The target was a response regulator from Pseudomonadota.

Target sequence: MNDVTEYCSIKEASQMLGVSPKTVQLWVEKGSLRAWKTAGGHRRVIRESVNALIKARNQRADSNGVSGSARREPGMHVLIVEDEEALRRLYEFNVRQWASAIQVDSAKDGFEALLRIGKTKPDVMITDLSMPGMDGFKMLRRLSELGELGSMLVIVVTSYDSEAIQNLGRLPDGVHVFEKPAPFKSIRQLVMDAMSENRPLSR

Starting nanobody, numbered sequentially along the chain: EVQLVESGGGQVETGGSLRLSCQASGSTSSIQLAAWFRQRPGKEREFVATIEYSDGITTYGSSVKGRFTISRDNAKSTVYLQMNSLKPEDTAVYYCYALYGPDDSWGQGTQVTVSS

Backbone model:
């Protein structure tokens, strides 16, 4: 039952929305996307719900773009939150290759991340969920309580599957989720598309 | 584009050594950084080691530091992982990774099995 006009696969929805399949799965489980299961347990996503999300995202981007960031300095500011030093350095190296003007900062845990977010107001945060001390769930919840999430593109790279994430605590709306190992081509595309939509407009 | 093929995996006893090789082909002159990752049974793929091509700086995951050494041979377009003092928890599929400009590539993986 693959009526292209009514339904699409998780993979097709992922491509249409510009997010990972894991993000699509989370959105189906949260009810942000409508889907049904076949007798074999496969999900068929209702195409209309995908289109509604695209419309809603475009409306939010247009609203942010009208208000504009007060300043669009050359380059964007990316915060990487990762507790393992060697992996943190690899992520920094990778992100710096995307464009010459990217300002990269890093934090080793959620507490340091909150301090840096308060001071530097990054445009993008790439974070793990599983960290010692203040983990990514606690960090994101705190940011949501402080009203900081709406101004920042939040990207989670995690080893947790969608069911584990749902059981451990809900992620705030609008957070993009990718599986480890970090798919840097996909993450770069997401970030660069978002920044493209903001030039000379704001997000 | 860069293609990567790993080799040198196999079975070895606890305390033993293996050397993995990662042969690069294609646009190999554009590689800026190479790395090894591994995926242990039932675990996520995790970082093992990196080498930066410009200055030879290496970094290591905490679980392998002091036991594993990453190196490269430019003439052969090959990156190596020398694994010493192997433990059963080092059993994994090992993947080679290369970064070239804003793009990256992964190898297919090679199995390492450490028996007691």
């Amino acid at each position: 039952m693959n009526d292209v006009t009514e339904y699409c696969s998780i993979k097709e929805a992922s491509q249409m929305l510009g997010v990972s399949p894991k993000t699509v799965q989370l959105w189906v489980e949260k009810g942000s996307l409508r889907a049904w299961k076949t007798a074999g347990g496969h999900r068929r996503v209702i195409r209309e719900s995908v289109n509604a999300l695209i419309k809603a995202r475009n409306q939010r981007a247009d609203s942010n773009g009208v208000s504009g960031s007060a300043r669009r300095e050359p380059g964007m500011h990316v915060l990487i939150v990762e507790d393992e030093e060697a992996l943190r350095r690899l992520y920094e190296f990778n992100v710096r290759q995307w464009a010459s003007a990217i300002q990269v900062d890093s934090a080793k845990d959620g507490f340091e991340a909150l301090l840096r977010i308060g001071k530097t107001k990054p445009d993008v945060m790439i974070t793990d969920l599983s960290m010692p001390g203040m983990d990514g769930f606690k960090m994101l919840r705190r940011l949501s309580e402080l009203g900081e999430l709406g101004s920042m593109l939040v990207i989670v790279v995690t080893s947790y599957d969608s069911e584990a994430i749902q059981n451990l605590g809900r992620l705030p709306d609008g957070v993009h989720v990718f599986e480890k190992p970090a798919p840097f081509k996909s993450i770069r595309q997401l970030v660069m598309d978002a920044m493209s939509e903001n030039r000379p407009l704001s997000r | 584009e860069v293609q990567l093929v790993e080799s040198g995996g196999g079975q070895v006893e606890t305390g033993g050594s293996l050397r993995l090789s990662c042969q690069a082909s294609g646009s190999t002159s554009s590689i800026q950084l190479a790395a090894w990752f591994r995926q242990r049974p039932g675990k996520e793929r995790e970082f093992v080691a990196t080498i930066e091509y410009s200055d030879g700086i290496t970094t290591y995951g905490s679980s392998v530091k002091g036991r594993f050494t990453i190196s490269r041979d430019n003439a052969k377009s090959t990156v190596y992982l020398q694994m010493n003092s192997l433990k059963p928890e080092d059993t994994a599929v090992y993947y080679c990774y290369a970064l070239y400009g804003p793009d990256d590539s992964w190898g297919q993986g090679t199995q390492v099995t450490v028996s007691s």

All structures and binding effects described here came from computation rather than experiment.

The first mutant combined Leu99Phe and Asp103Asn in the binder's CDR3 loop. Leu99 lay against the target's Phe93 and Asn94, and Asp103 formed a salt bridge with its Arg188. Predicted binding was greatly reduced, so the starting design remained the running best. No reliable bound structure emerged, but a crowding ring or the lost charge could have been responsible.

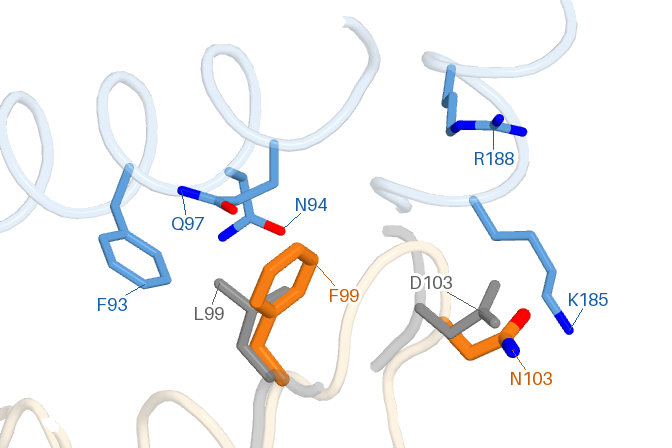
Leu99Phe and Asp103Asn near target Phe93, Asn94 and Arg188, with old side chains gray, new ones orange and target residues blue. In every panel, a dashed line is a polar contact in that particular model; some don't hold up in repeat predictions, and the text doesn't count them.

Next, Leu33Phe changed a CDR1 residue resting on target Leu90 and Phe93, while Gly101Leu changed a CDR3 residue that grazed target Gln97. The pair sharply reduced predicted binding and was dropped. Its contacts were uncertain, though both mutations added bulk where space may have been limited.

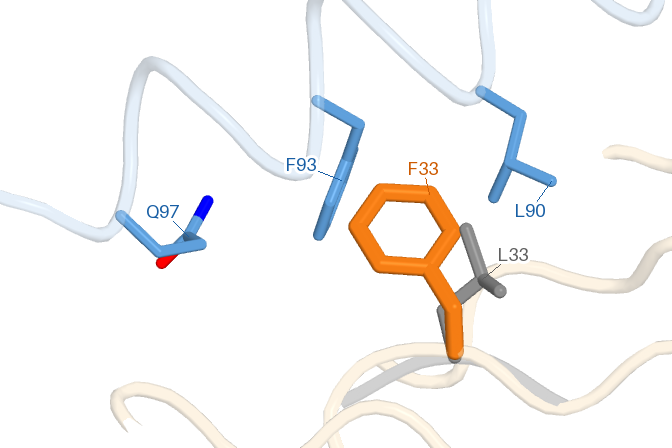
Leu33Phe overlaid on the earlier pose, beside target Leu90 and Phe93.

Asp103Thr and Asp104Thr replaced neighboring CDR3 acids, the first paired with target Arg188 and the second just reaching target Asn94, Phe184 and Lys185. Predicted binding fell far below the running best. The mutant could not be placed with confidence, perhaps because it had lost two negative charges beside a basic patch.

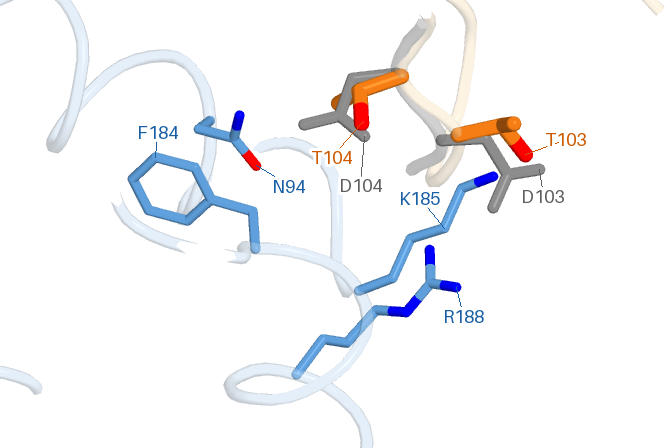
Asp103Thr and Asp104Thr overlaid on the earlier pose, near target Lys185 and Arg188.

Thr50Tyr altered a CDR2 residue that skimmed target Leu90, and Asp104Glu lengthened the acid near target Phe184. Predicted binding was essentially unchanged, and neither mutation was kept. Tyr50 now pressed against Leu90, and Glu104 hydrogen-bonded to the backbone of Phe184. New contacts thus did not guarantee a net gain.

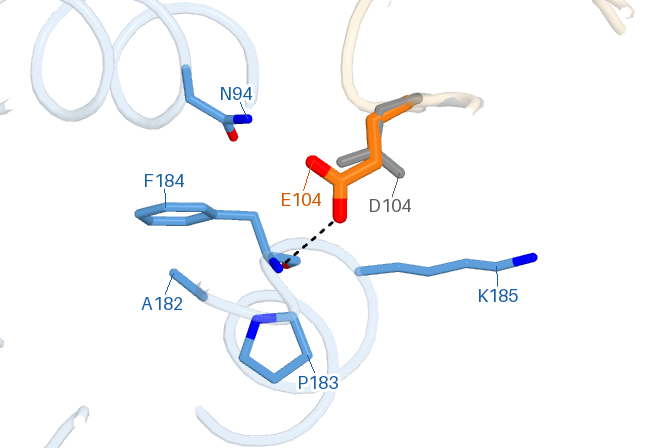
Asp104Glu with target Asn94, Phe184 and Lys185.

Gln32His and Gly101His introduced two histidines. Gln32 in CDR1 touched target Phe93 and hydrogen-bonded to target Gln97, which Gly101 also brushed. The result was a large reduction in predicted binding, with no dependable pose. Histidine may have missed glutamine's hydrogen bond or fitted poorly in place of glycine.

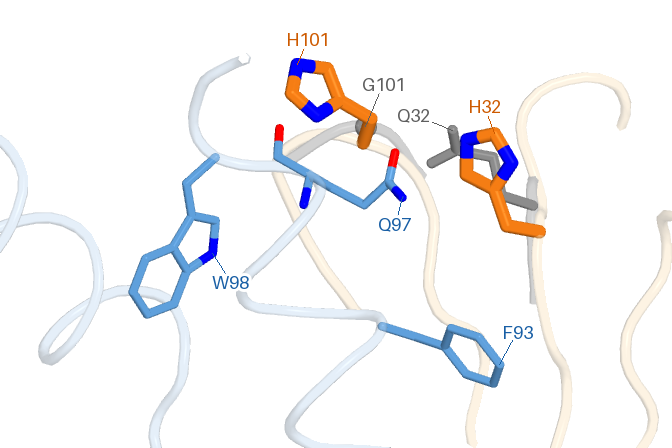
Gln32His and Gly101His with target Phe93, Gln97 and Trp98.

Leu33Tyr changed the contact with target Leu90 and Phe93, and Thr59Tyr changed a CDR2 contact with target Ala86. Predicted binding was much reduced. The complex was too uncertain to interpret, although either ring might have been too large to sit against the target's helix.

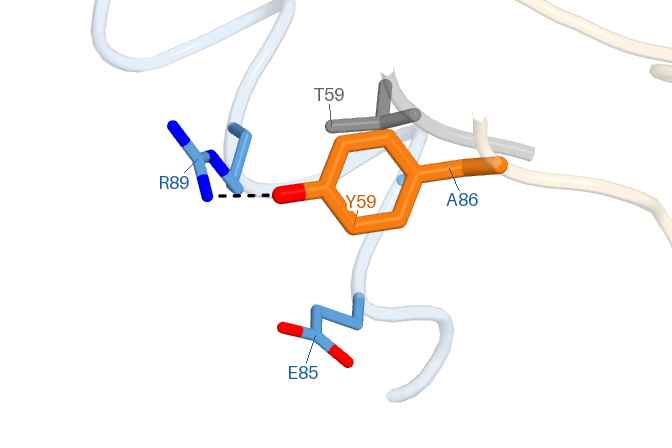
Thr59Tyr with target Glu85, Ala86 and Arg89.

Leu33Ala shortened the same leucine and came with Pro102Asn in CDR3, where proline lay against target Arg188 and hydrogen-bonded to it through the backbone. This mutant showed greatly reduced predicted binding and no clear placement. Both mutations removed nonpolar surface, a plausible cost at either site.

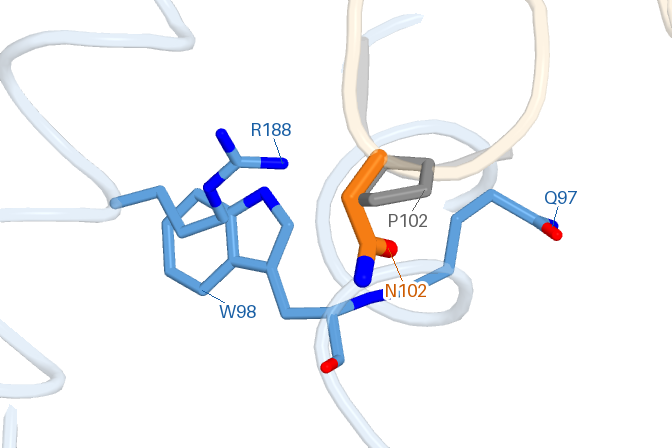
Pro102Asn overlaid on the earlier pose, near target Trp98 and Arg188.

In CDR2, Glu52Phe and Thr59Ala replaced residues touching target Phe93 and Ala86, respectively. They left predicted binding about the same, and the starting design was retained. Phe52 contacted target Arg89 as well as Phe93, Ala59 still met Ala86, and the backbone of binder Ser62 gained a hydrogen bond to target Glu84. These positions seemed tolerant, unless opposing effects cancelled.

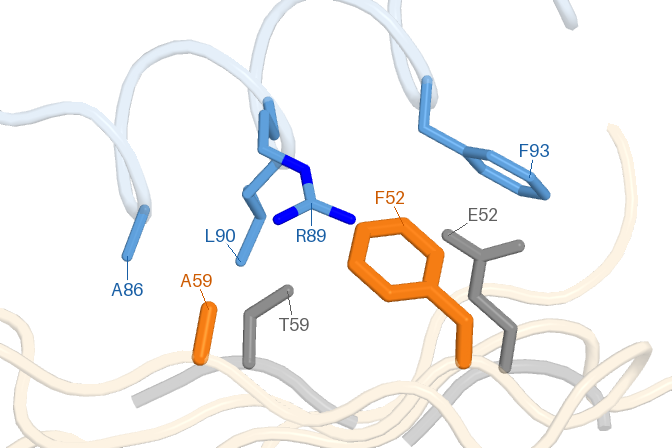
Glu52Phe and Thr59Ala with target Ala86, Arg89 and Phe93.

Leu99Glu, made alone, put an acid where leucine had met target Phe93 and Asn94. Predicted binding dropped steeply. No trustworthy structure was obtained, but the likely cost was stripping water from a charged group beside an aromatic ring.

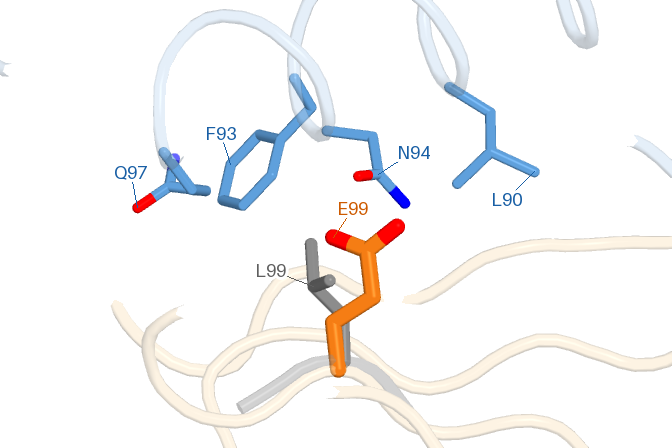
Leu99Glu overlaid on the earlier pose, beside target Phe93 and Asn94.

Gly101Ala and Asp104Ile made two lightly engaged positions more hydrophobic, one near target Gln97 and the other near target Asn94, Phe184 and Lys185. Together they strongly reduced predicted binding and left the pose unresolved. The loop may have needed glycine's flexibility, the acid, or both.

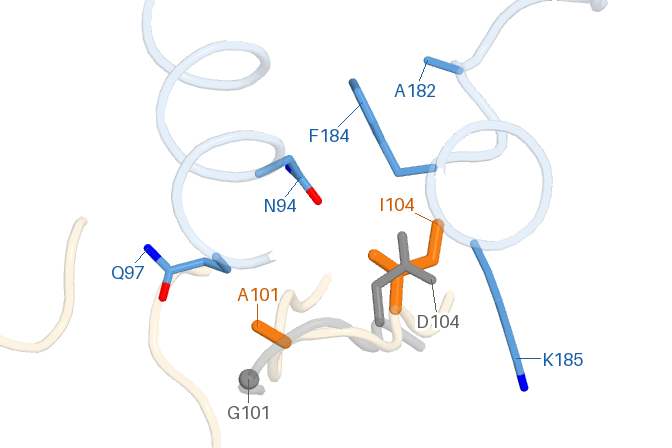
Gly101Ala and Asp104Ile with target Gln97, Phe184 and Lys185.

Tyr97Asp replaced a CDR3 residue hydrogen-bonded to target Asn94, while Leu99Val shortened the side chain against target Phe93 and Asn94. Predicted binding was heavily reduced. New contacts could not be assigned, but the shorter residues may have failed to reach the helix.

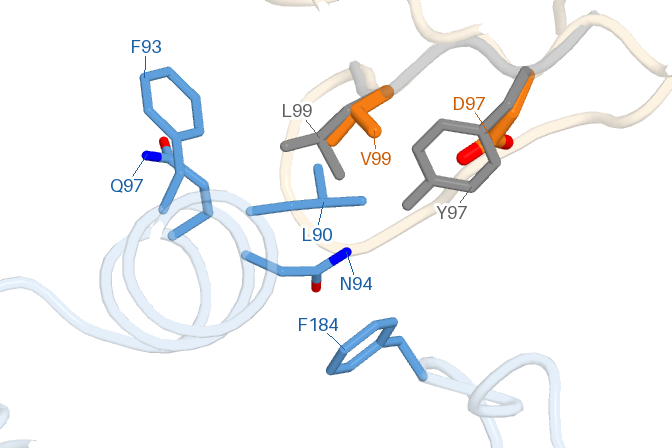
Tyr97Asp and Leu99Val overlaid on the earlier pose, near target Leu90, Phe93 and Asn94.

Leu33Ile moved the branch point of the side chain against target Leu90 and Phe93, and Asp103Glu lengthened the acid paired with target Arg188. Predicted binding was sharply reduced, and no firm pose was found. Since both mutations preserved chemical character, shape or reach probably mattered at one site or both.

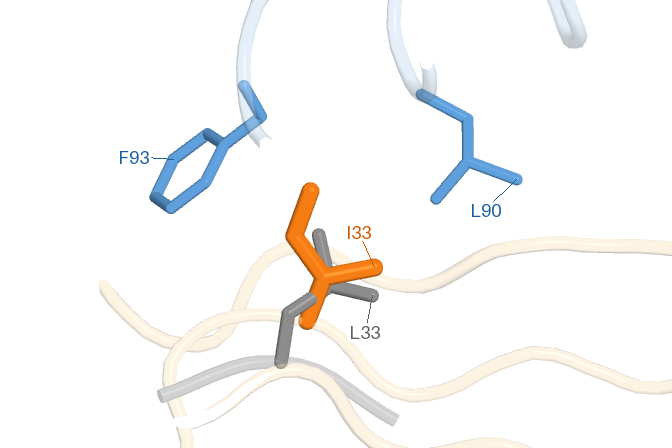
Leu33Ile with target Leu90 and Phe93.

Asp104Tyr changed only the acid at the edge of target Asn94, Phe184 and Lys185. This single mutation greatly reduced predicted binding and gave no convincing complex. A residue with only marginal contacts therefore mattered, possibly through its charge or its modest size.

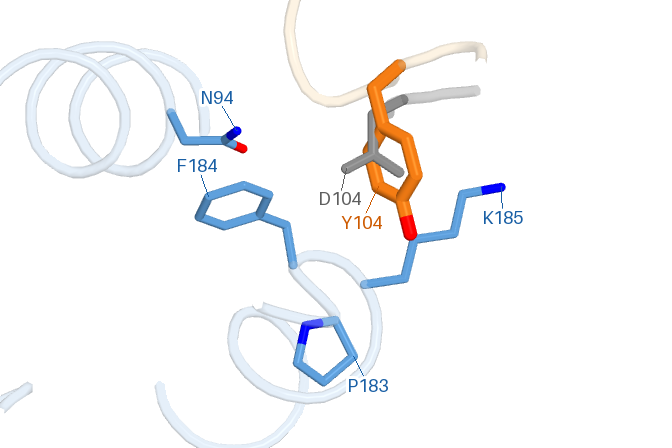
Asp104Tyr with target Asn94, Phe184 and Lys185.

Ser54Ala changed a CDR2 residue with no consistent target contact, and Pro102Val replaced the proline against target Arg188. Predicted binding improved, and this mutant replaced the starting design as the running best. Ala54 also made no lasting contact. Val102 still touched Arg188, though without the backbone hydrogen bond, and binder Asp103 switched its salt bridge from Arg188 to target Lys185. Valine may have let the loop settle differently while staying nonpolar, but neither mutation was tested alone.

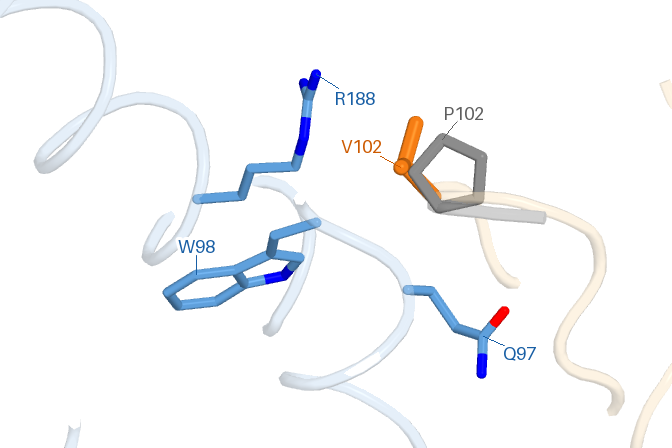
Pro102Val with target Gln97, Trp98 and Arg188.

On that background, Val102Thr added a hydroxyl beside target Arg188, and Asp103Arg reversed the charge paired with target Lys185. Predicted binding was greatly reduced, and both were discarded. The bound arrangement was unclear, but the basic patch may have repelled arginine, and threonine may have been too polar.

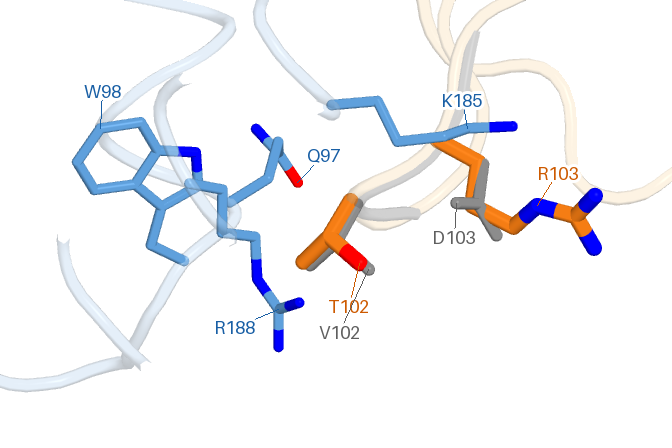
Val102Thr and Asp103Arg overlaid on the earlier pose, near target Trp98, Lys185 and Arg188.

Leu99Ile, made alone, reshaped the side chain against target Phe93 and Asn94. It improved predicted binding and was carried forward. Ile99 kept both contacts, while binder Val102 gained a backbone hydrogen bond to target Arg188 and Asp103 moved its salt bridge back from Lys185 to Arg188. Branching nearer the backbone, with leucine's size preserved, may have positioned the loop more favorably.

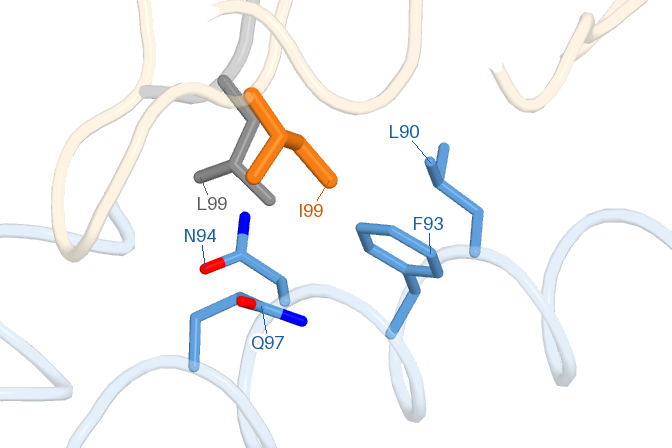
Leu99Ile with target Leu90, Phe93 and Asn94.

Gln32Lys replaced the residue that touched target Phe93 and hydrogen-bonded to target Gln97, and Asp104Glu lengthened an acid that by now hydrogen-bonded to target Asn94. Predicted binding was improved, and both were kept. Lys32 preserved glutamine's contacts, whereas Glu104 lay against target Phe184 and hydrogen-bonded to its backbone. Binder Phe47 gained contact with target Leu90, while the hydrogen bond and salt bridge to target Arg188 were lost. The longer acid may have helped, but it had brought no net gain alongside Thr50Tyr, so the credit could not be assigned.

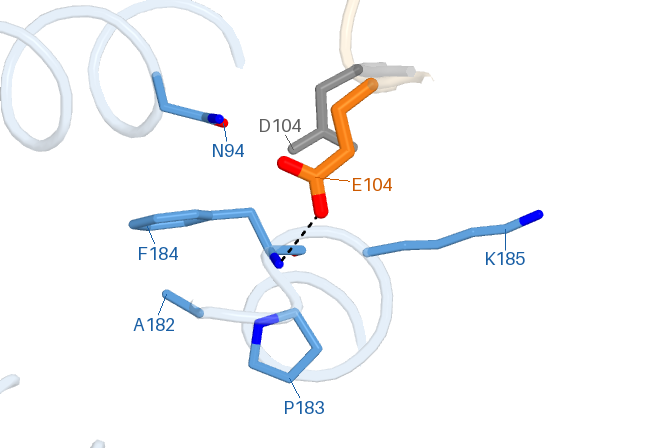
Asp104Glu with target Asn94, Pro183 and Phe184.

The best design overall carried Gln32Lys, Ser54Ala, Leu99Ile, Pro102Val and Asp104Glu. Its predicted binding was greatly improved over the start, and its interface was modelled with confidence.

Final sequence: EVQLVESGGGQVETGGSLRLSCQASGSTSSIKLAAWFRQRPGKEREFVATIEYADGITTYGSSVKGRFTISRDNAKSTVYLQMNSLKPEDTAVYYCYAIYGVDESWGQGTQVTVSS

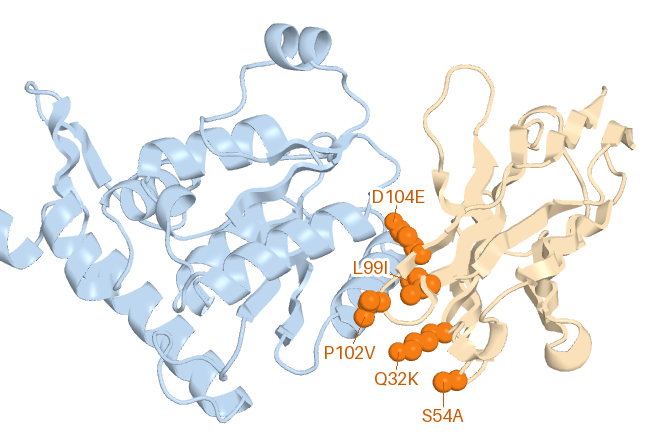
The final complex, with the target pale blue, the binder pale orange and the mutated side chains as orange spheres.

Taken together, the predictions favored nonpolar cover for the target helix bearing Leu87, Leu90 and Phe93. Binder Leu33, Phe37, Phe47, Tyr97 and Ile99 supplied much of it, with Tyr97 and Lys32 hydrogen-bonding to target Asn94 and Gln97, respectively. In CDR2, Thr50 and Thr59 touched the same helix and Glu52 paired with target Arg89. In the framework, Arg45 and Trp106 rested on target Pro181, and Glu44 engaged target Ser159 and Lys180.

In CDR3, the predictions favored isoleucine at 99, glycine at 101, a small nonpolar residue at 102 against target Trp98 and Arg188, and acids at 103 and 104 near the basic patch. The clearest things to avoid were an acid at 99 and tyrosine at 104, each tested alone. Every mutant that replaced binder Leu33, Gly101 or Asp103 also had much weaker predicted binding, although each carried a second mutation that may have caused the loss.